# Mutating a minibinder against the Mll6237 protein

The binder covers a surface of the Mll6237 protein from Hyphomicrobiales where strands, helices and loops come together, mixing nonpolar side chains with polar and charged ones. It is a 66-residue minibinder that meets this surface with two helices.

Target sequence: MSEFDLIHRPAISTEPLQGSDAFAMKALPEGAIVHVLAAPREQDLASFLVGLGKGHVHAVSPGQWFIVGDEPMTYSSMKALFEMLEPRATGVDQSGGRVRIRIDGRQSERILSTGTAIDLSAESFRVGQSATTLIGHIAAHITRIGSDSFELIVLRSFAESLWDDLTRVSAGFR

Starting binder sequence: GGDEEAEKFRTALEATLRVMANQMMDFEIWYNGTKGIKSDEELLEKFRDFLDELDIDFRMLLEQFQ

Backbone model:
């Protein structure tokens, strides 16, 4: 059977990890995720992108950002955003190809740190900061959104695997 | 003009290709990290899922071509 009709199927269970204020996860509903790539020789686009007012701007890698919103972007709004980016940057719609996972809990930093090489301490990874890293073998974009809160963006095909891995690791923490 | 529209299309296509290439690289990293641990059947199933879910919505790119 063909699996090409993936739009109607959630990438992972919508049930959050329950019963623990140490570590809870939930998959956020599909919103907007635009991958932005700087044109050659462009610099310092973060302020420009923030000024567009189309979502939260997170660094991905040099010359690349995500613009992230909680609500799906209409086709016309996305087209307008892409036009506003030109000629300094180009947008690629990643809203359906990636899953956002909200993580809360007093052990969140420790649990995430078991799987990644980057330093997630609040001193090194402040609220509002983002990084692209591996969690285990899965590439994930991670943002600190509060003292004990993070948001992950991961390819849809890896979302369930990442969820299962983090659930398993969390069992060792209270 | 038409040249400007063709340039915009090519720029958008190239950005899309870079995003897809990055996603292929992410799969390769996962594969190389897990092939000694997971069964061949599990690896193949994940690759099929990856290909099925690699689909990027091209409607906006196609409309820019008009």
């Amino acid at each position: 059977m063909s699996e090409f009709d993936l739009i109607h199927r959630p990438a992972i269970s919508t049930e959050p990890l329950q019963g623990s204020d140490a570590f809870a996860m939930k998959a956020l509903p599909e919103g907007a995720i635009v991958h932005v790539l700087a044109a050659p020789r462009e610099q310092d686009l973060a302020s420009f992108l923030v000024g567009l007012g189309k979502g939260h701007v997170h660094a991905v890698s040099p010359g690349q950002w995500f613009i992230v919103g909680d609500e799906p972007m209409t086709y016309s709004s996305m087209k307008a955003l892409f036009e506003m980016l030109e000629p300094r940057a180009t947008g690629v719609d990643q809203s359906g190809g990636r899953v956002r996972i909200r993580i809360d809990g007093r052990q969140s930093e420790r649990i995430l740190s078991t799987g990644t090489a980057i330093d997630l301490s609040a001193e090194s990874f402040r609220v509002g900061q983002s990084a692209t890293t591996l969690i285990g073998h899965i590439a994930a974009h991670i943002t600190r959104i509060g003292s004990d809160s993070f948001e992950l963006i991961v390819l849809r095909s890896f979302a369930e695997s990442l969820w299962d891995d983090l659930t398993r690791v969390s069992a060792g923490f209270r | 003009g038409g040249d400007e529209e063709a340039e915009k299309f090519r720029t958008a296509l190239e950005a899309t290709l870079r995003v897809m290439a990055n996603q292929m690289m992410d799969f390769e990293i996962w594969y190389n990290g897990t092939k000694g641990i997971k069964s061949d059947e599990e690896l193949l199933e994940k690759f099929r899922d990856f290909l099925d879910e690699l689909d990027i919505d091209f409607r906006m790119l196609l409309e820019q071509f008009q």

All structures and outcomes here come from computational prediction, and none has been measured. Each design adds a mutation to the best sequence so far, called the parent, and is compared with it.

## Asp26→His

What happens when histidine replaces Asp26 in the binder's first helix? Predicted affinity decreases sharply, and the parent stays.

Asp26 rests against the target's Ala139, whereas the mutant cannot be placed reliably on the target. Histidine removes a negative charge and adds a bulky ring. Either could upset the fit, and this design does not separate the two.

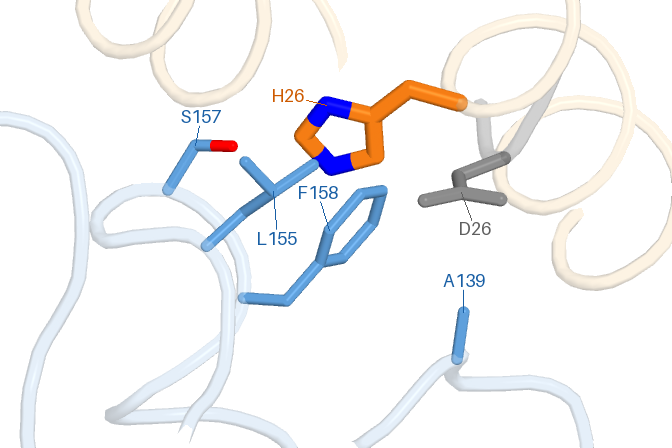
Asp26→His overlaid on the parent's pose near target Ala139, Leu155 and Phe158, with the old side chain gray, the new one orange and target residues blue. Throughout, dashed lines are the polar contacts of just the one model drawn; the discussion ignores those that don't recur across predictions.

## Asp52→Leu

How does the binder fare with Asp52→Leu in its second helix? The mutation is predicted to be strongly deleterious and is dropped.

Asp52 has no lasting contact with the target, yet the leucine version has no dependable binding mode. The contacts do not explain this. Exchanging a charged group for a greasy one might affect the binder's own structure.

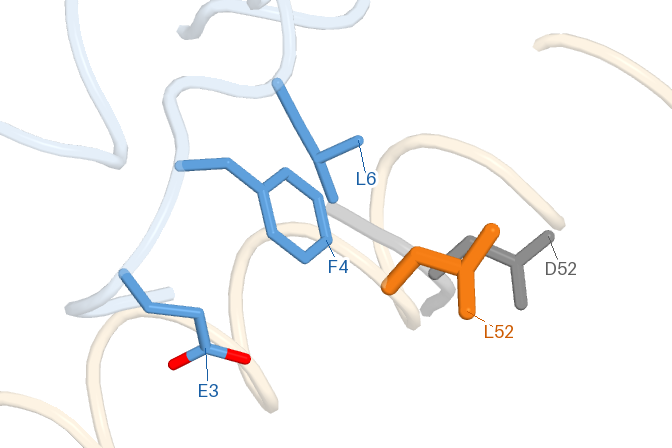
Asp52→Leu, shown with target Glu3, Phe4 and Leu6.

## Arg48→Ile

What does Arg48→Ile do, one turn earlier on the same helix? It is expected to reduce affinity greatly, so arginine remains.

Arg48 also lacks a steady partner on the target, and the mutant's position is uncertain, so the contacts again give no reason. Isoleucine branches close to the backbone and favors helices less than arginine does, which may contribute.

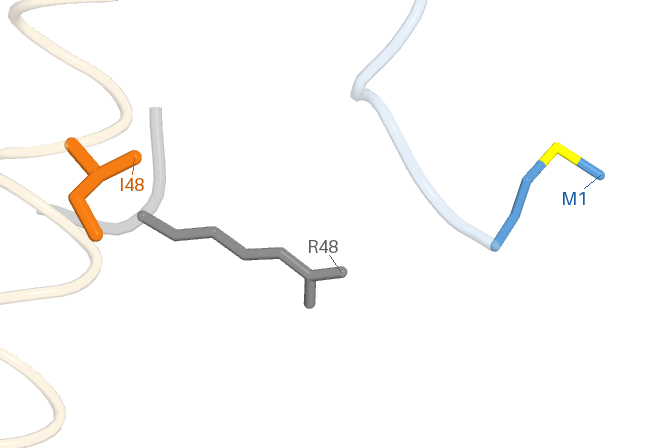
Arg48→Ile superimposed on the parent's pose, with target Met1.

## Ala15→Trp

What follows from Ala15→Trp in the first helix? This is predicted to destabilize the complex severely, and it is not kept.

In the parent, alanine's methyl group sits against target Leu37 and Thr90, both on strands. With tryptophan, no convincing complex emerges. A small side chain lets a helix lie close to a sheet, and the large indole probably prevents that approach.

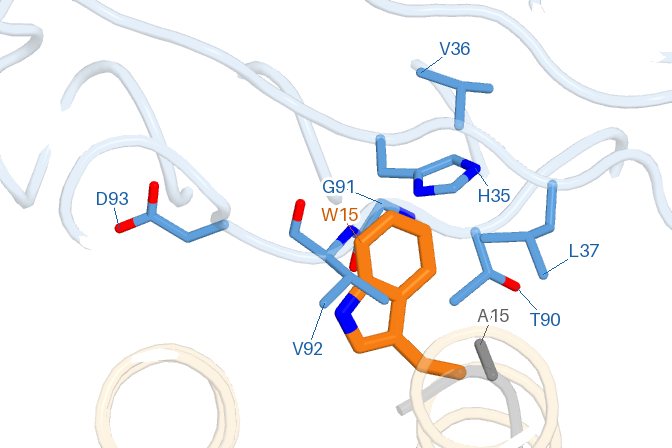
Ala15→Trp laid onto the parent's pose among target His35, Leu37, Thr90 and Val92.

## Glu53→His

How does Glu53→His, in the second helix, affect the complex? A large decrease in predicted affinity leaves the parent in place.

Glu53 lies against target Arg156 and Ser157 and forms a hydrogen bond to the Ser157 backbone. The histidine design has no well-defined placement. A mostly neutral ring is plausibly a poor substitute for a carboxylate next to a positively charged arginine.

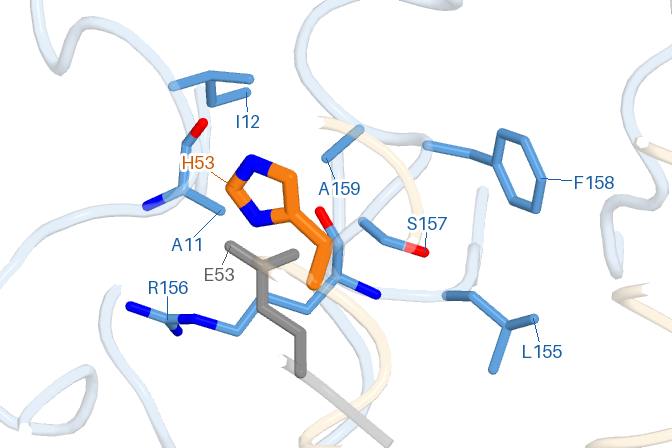
Glu53→His overlaid on the parent's pose near target Leu155, Arg156, Ser157 and Phe158.

## Val19→Gln

What is the effect of Val19→Gln in the first helix? It is expected to reduce affinity substantially, and valine is retained.

Val19 nestles against His35 and Val92 on the target's strands, while the mutant finds no clear way to dock. Glutamine is longer and ends in a polar amide, which would be costly to bury here without hydrogen-bond partners.

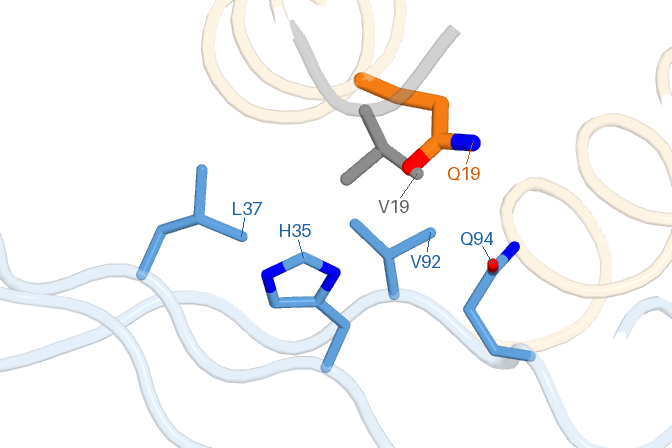
Val19→Gln on the parent's pose, with target His35, Leu37, Val92 and Gln94.

## Trp30→Ile

Farther along the first helix, how does Trp30→Ile turn out? The change is predicted to be highly deleterious and is set aside.

Trp30 touches both His137, in a target loop, and Phe158, in a target helix. The isoleucine design yields no trustworthy arrangement. Its short, branched side chain probably cannot span those two rings as the broad indole does.

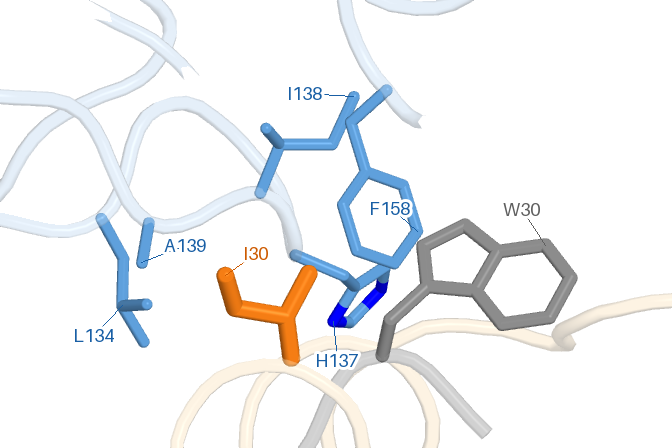
Trp30→Ile superimposed on the parent's pose near target Leu134, His137, Ile138 and Phe158.

## Trp30→Leu

And what of Trp30→Leu at the same position? Predicted affinity again decreases steeply, so tryptophan stays.

Here too, the parent's packing against target His137 and Phe158 gives way to an uncertain complex. Leucine suits helices well, so the branching of isoleucine is unlikely to be the whole explanation. Together, the two designs suggest that this site needs tryptophan's size or flat aromatic face.

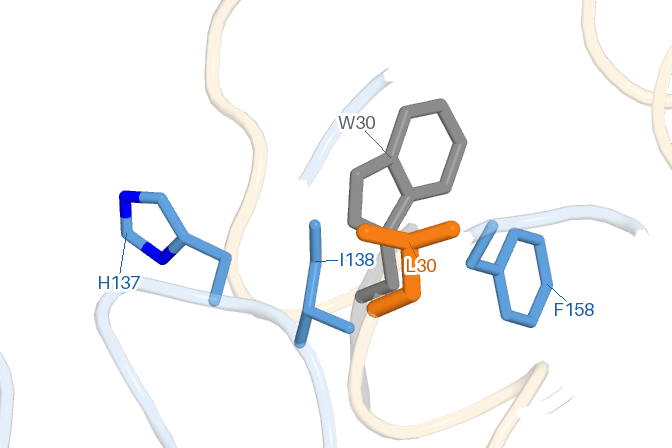
Trp30→Leu, shown with target His137, Ile138 and Phe158.

## Glu53→Met

What does Glu53→Met bring to the second helix? It is predicted to destabilize the complex markedly and is discarded.

Methionine is long and flexible like glutamate, but the design cannot be docked with any certainty. The loss of the carboxylate is a likely cause, since methionine offers no charge to target Arg156 and is a poor hydrogen-bond partner for the Ser157 backbone.

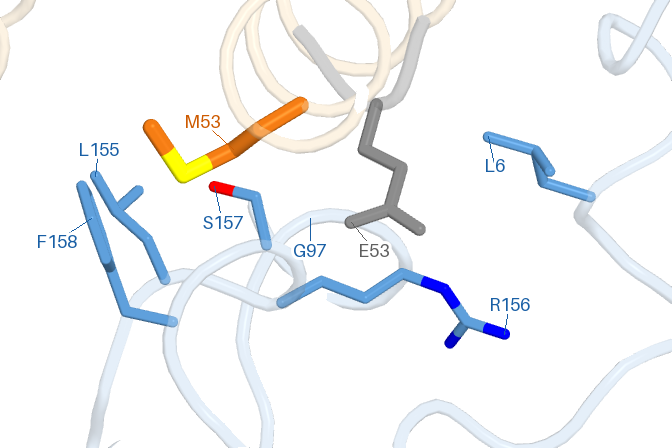
Glu53→Met laid onto the parent's pose near target Gly97, Leu155, Arg156 and Ser157.

## Glu53→Asp

How does Glu53→Asp compare with the parent? It is expected to enhance affinity greatly, and this design becomes the new parent.

Asp53 keeps glutamate's packing against target Ser157 and the hydrogen bond to its backbone. It adds a hydrogen bond to the Ser157 side chain and a salt bridge with target Arg156. Aspartate is one methylene shorter, which apparently puts the same charge in a better place. Alongside histidine and methionine, this suggests that both charge and reach matter.

Other contacts shift too. Binder Thr11 now meets target Thr90, binder Val19 reaches target Leu37, and binder Asp57 forms a hydrogen bond to target Gln94. Meanwhile, binder Lys8 loses its salt bridge with target Glu86, and binder Ala15 parts from Leu37.

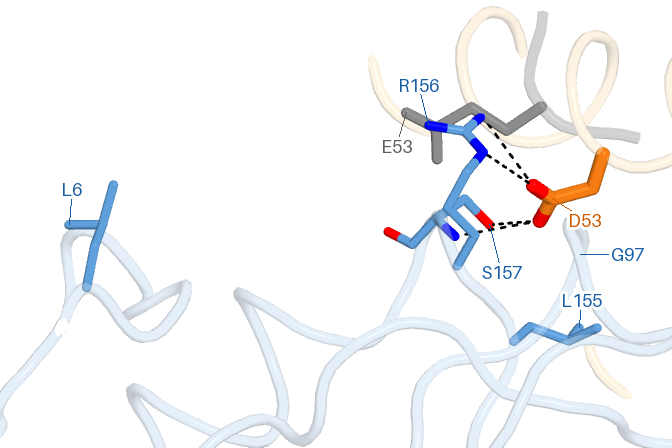
Glu53→Asp, shown with target Gly97, Leu155, Arg156 and Ser157.

## Lys8→Tyr

With Asp53 in place, what comes of Lys8→Tyr near the start of the first helix? Predicted affinity decreases by a wide margin, and lysine is kept.

In this parent, Lys8 only grazes target Glu86, yet the tyrosine design has no reliable placement. So faint a contact does not account for so large an effect, although lysine may still provide some longer-range attraction to the glutamate.

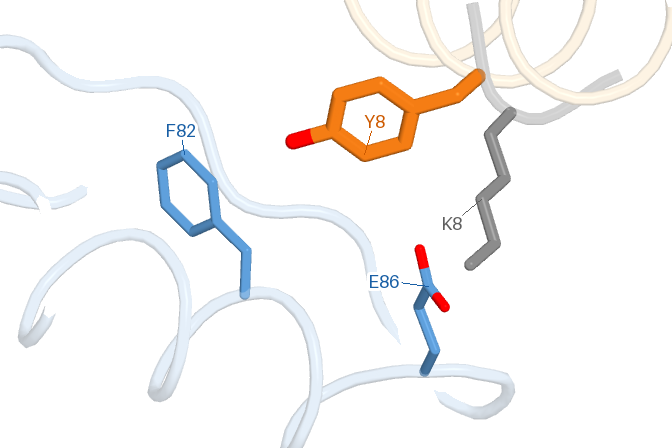
Lys8→Tyr overlaid on the parent's pose beside target Phe82 and Glu86.

## Val19→Phe

How does the first helix respond to Val19→Phe? The mutation is predicted to be severely deleterious and goes no further.

Val19 now fits against target His35, Leu37 and Val92, but with phenylalanine the binder's position is unresolved. The ring is nonpolar and probably too large. Glutamine and phenylalanine differ in polarity and both exceed valine in size, which points to limited room.

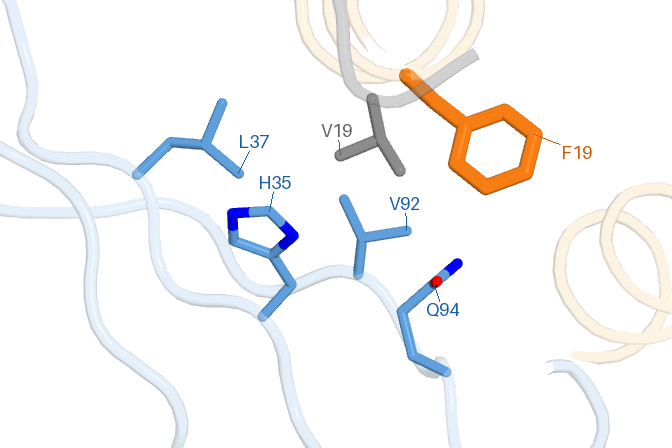
Val19→Phe on the parent's pose, with target His35, Leu37, Val92 and Gln94.

## Gly33→Ser

What results from Gly33→Ser near the end of the first helix? It is expected to reduce affinity considerably, so glycine remains.

The backbone of Gly33 forms a hydrogen bond with target His137. Ser33 still touches that histidine but loses the bond, and binder Asp53 also loses its hydrogen bond to the side chain of target Ser157. Even a small side chain here may shift the binder enough to disturb distant contacts.

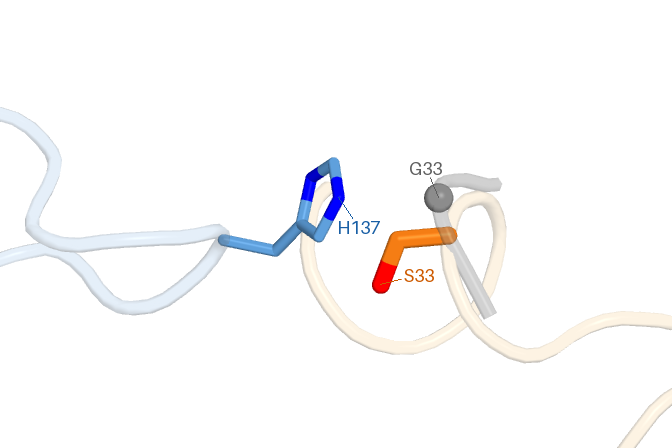
Gly33→Ser beside target His137.

## Thr11→Leu

Where does Thr11→Leu, in the first helix, leave the design? Predicted affinity decreases, though less drastically than with Gly33→Ser, and the parent stands.

Thr11 sits against target Thr90, whereas Leu11 merely brushes it. The larger, more hydrophobic residue thus makes less contact. Threonine's branching near the backbone may put its atoms where this neighbor can reach them.

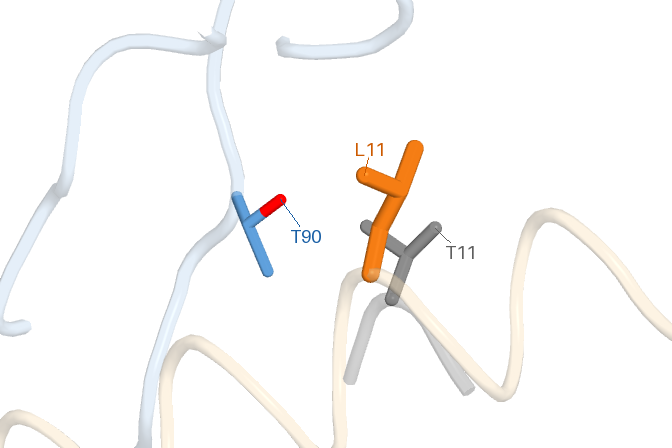
Thr11→Leu beside target Thr90.

## Arg18→Ile

What happens with Arg18→Ile in the middle of the first helix? This is predicted to destabilize the complex greatly and is not carried forward.

Arg18 leans on target Leu37, and the mutant has no credible docked structure. Although arginine is charged at its tip, its long hydrocarbon stem can pack against nonpolar groups. Isoleucine may lack the reach, and the lost charge could also matter.

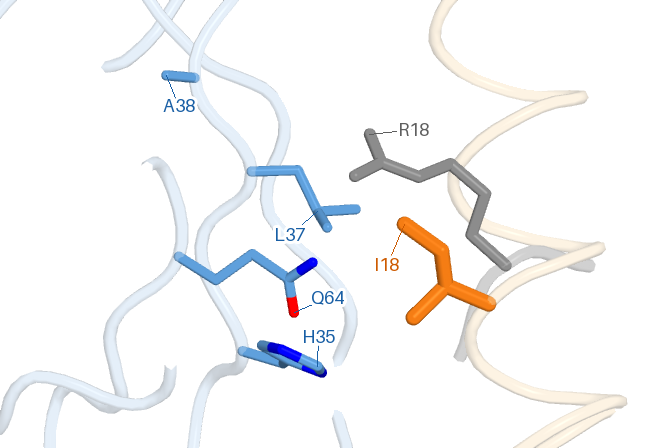
Arg18→Ile, shown with target His35, Leu37, Ala38 and Gln64.

## Asp57→Thr

What does Asp57→Thr do in the second helix? It is predicted to be beneficial, and the design becomes the parent.

Thr57 preserves aspartate's hydrogen bond to target Gln94. Elsewhere, binder Asp49 gains a salt bridge with target Arg156 and contact with target Ser157. In the starting design, Asp57 lies near the like-charged target Asp93, so a neutral hydroxyl may keep the hydrogen bond while easing any remaining repulsion.

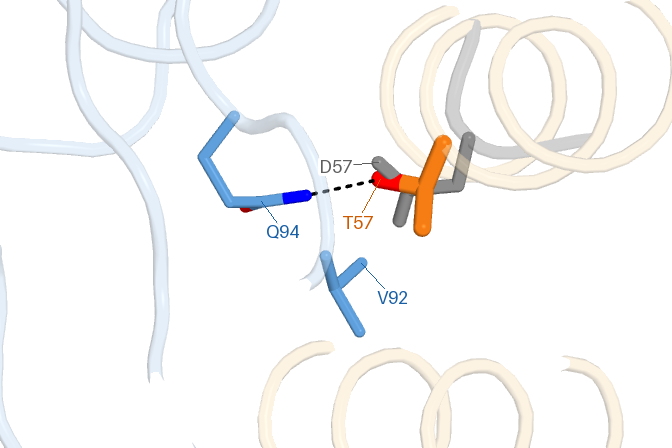
Asp57→Thr, shown with target Val92 and Gln94.

## Glu53→Asp with Asp57→Thr

The best design overall carries these two mutations, and its predicted affinity is far higher than that of the start. Its interface is modelled with confidence.

Final binder sequence: GGDEEAEKFRTALEATLRVMANQMMDFEIWYNGTKGIKSDEELLEKFRDFLDDLDITFRMLLEQFQ

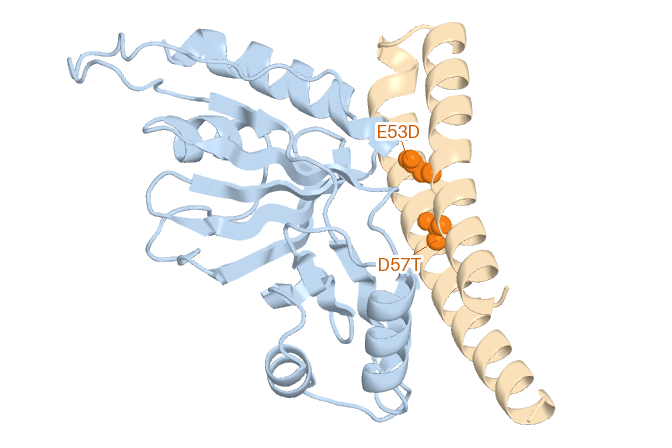
The whole final complex, with the target pale blue, the binder pale orange, and the side chains from Glu53→Asp and Asp57→Thr as orange spheres.

## What this target wants from a binder

Along the first helix, the predictions favor compact side chains against the target's strands: Thr11 and Ala15 on target Thr90, and Val19 on target His35, Leu37 and Val92. They also favor the long Arg18 over target Leu37, Asp26 beside target Ala139, the broad Trp30 across target His137 and Phe158, and Gly33 for its backbone bond to His137.

On the second helix, they favor a short carboxylate at position 53, facing target Arg156 and Ser157, and a neutral hydrogen-bonding residue at 57, facing target Gln94. Binder Gln23 and Lys46 add hydrogen bonds, and Phe27 and Phe50 add nonpolar packing, though no mutation tests them.

The predictions argue against extra bulk at binder positions 15, 19 and 33, a smaller aliphatic residue at 30, and loss of the charge at 53. They also discourage the hydrophobic replacements tried at Lys8, Arg48 and Asp52, even though these binder residues make little or no contact with the target in their parents.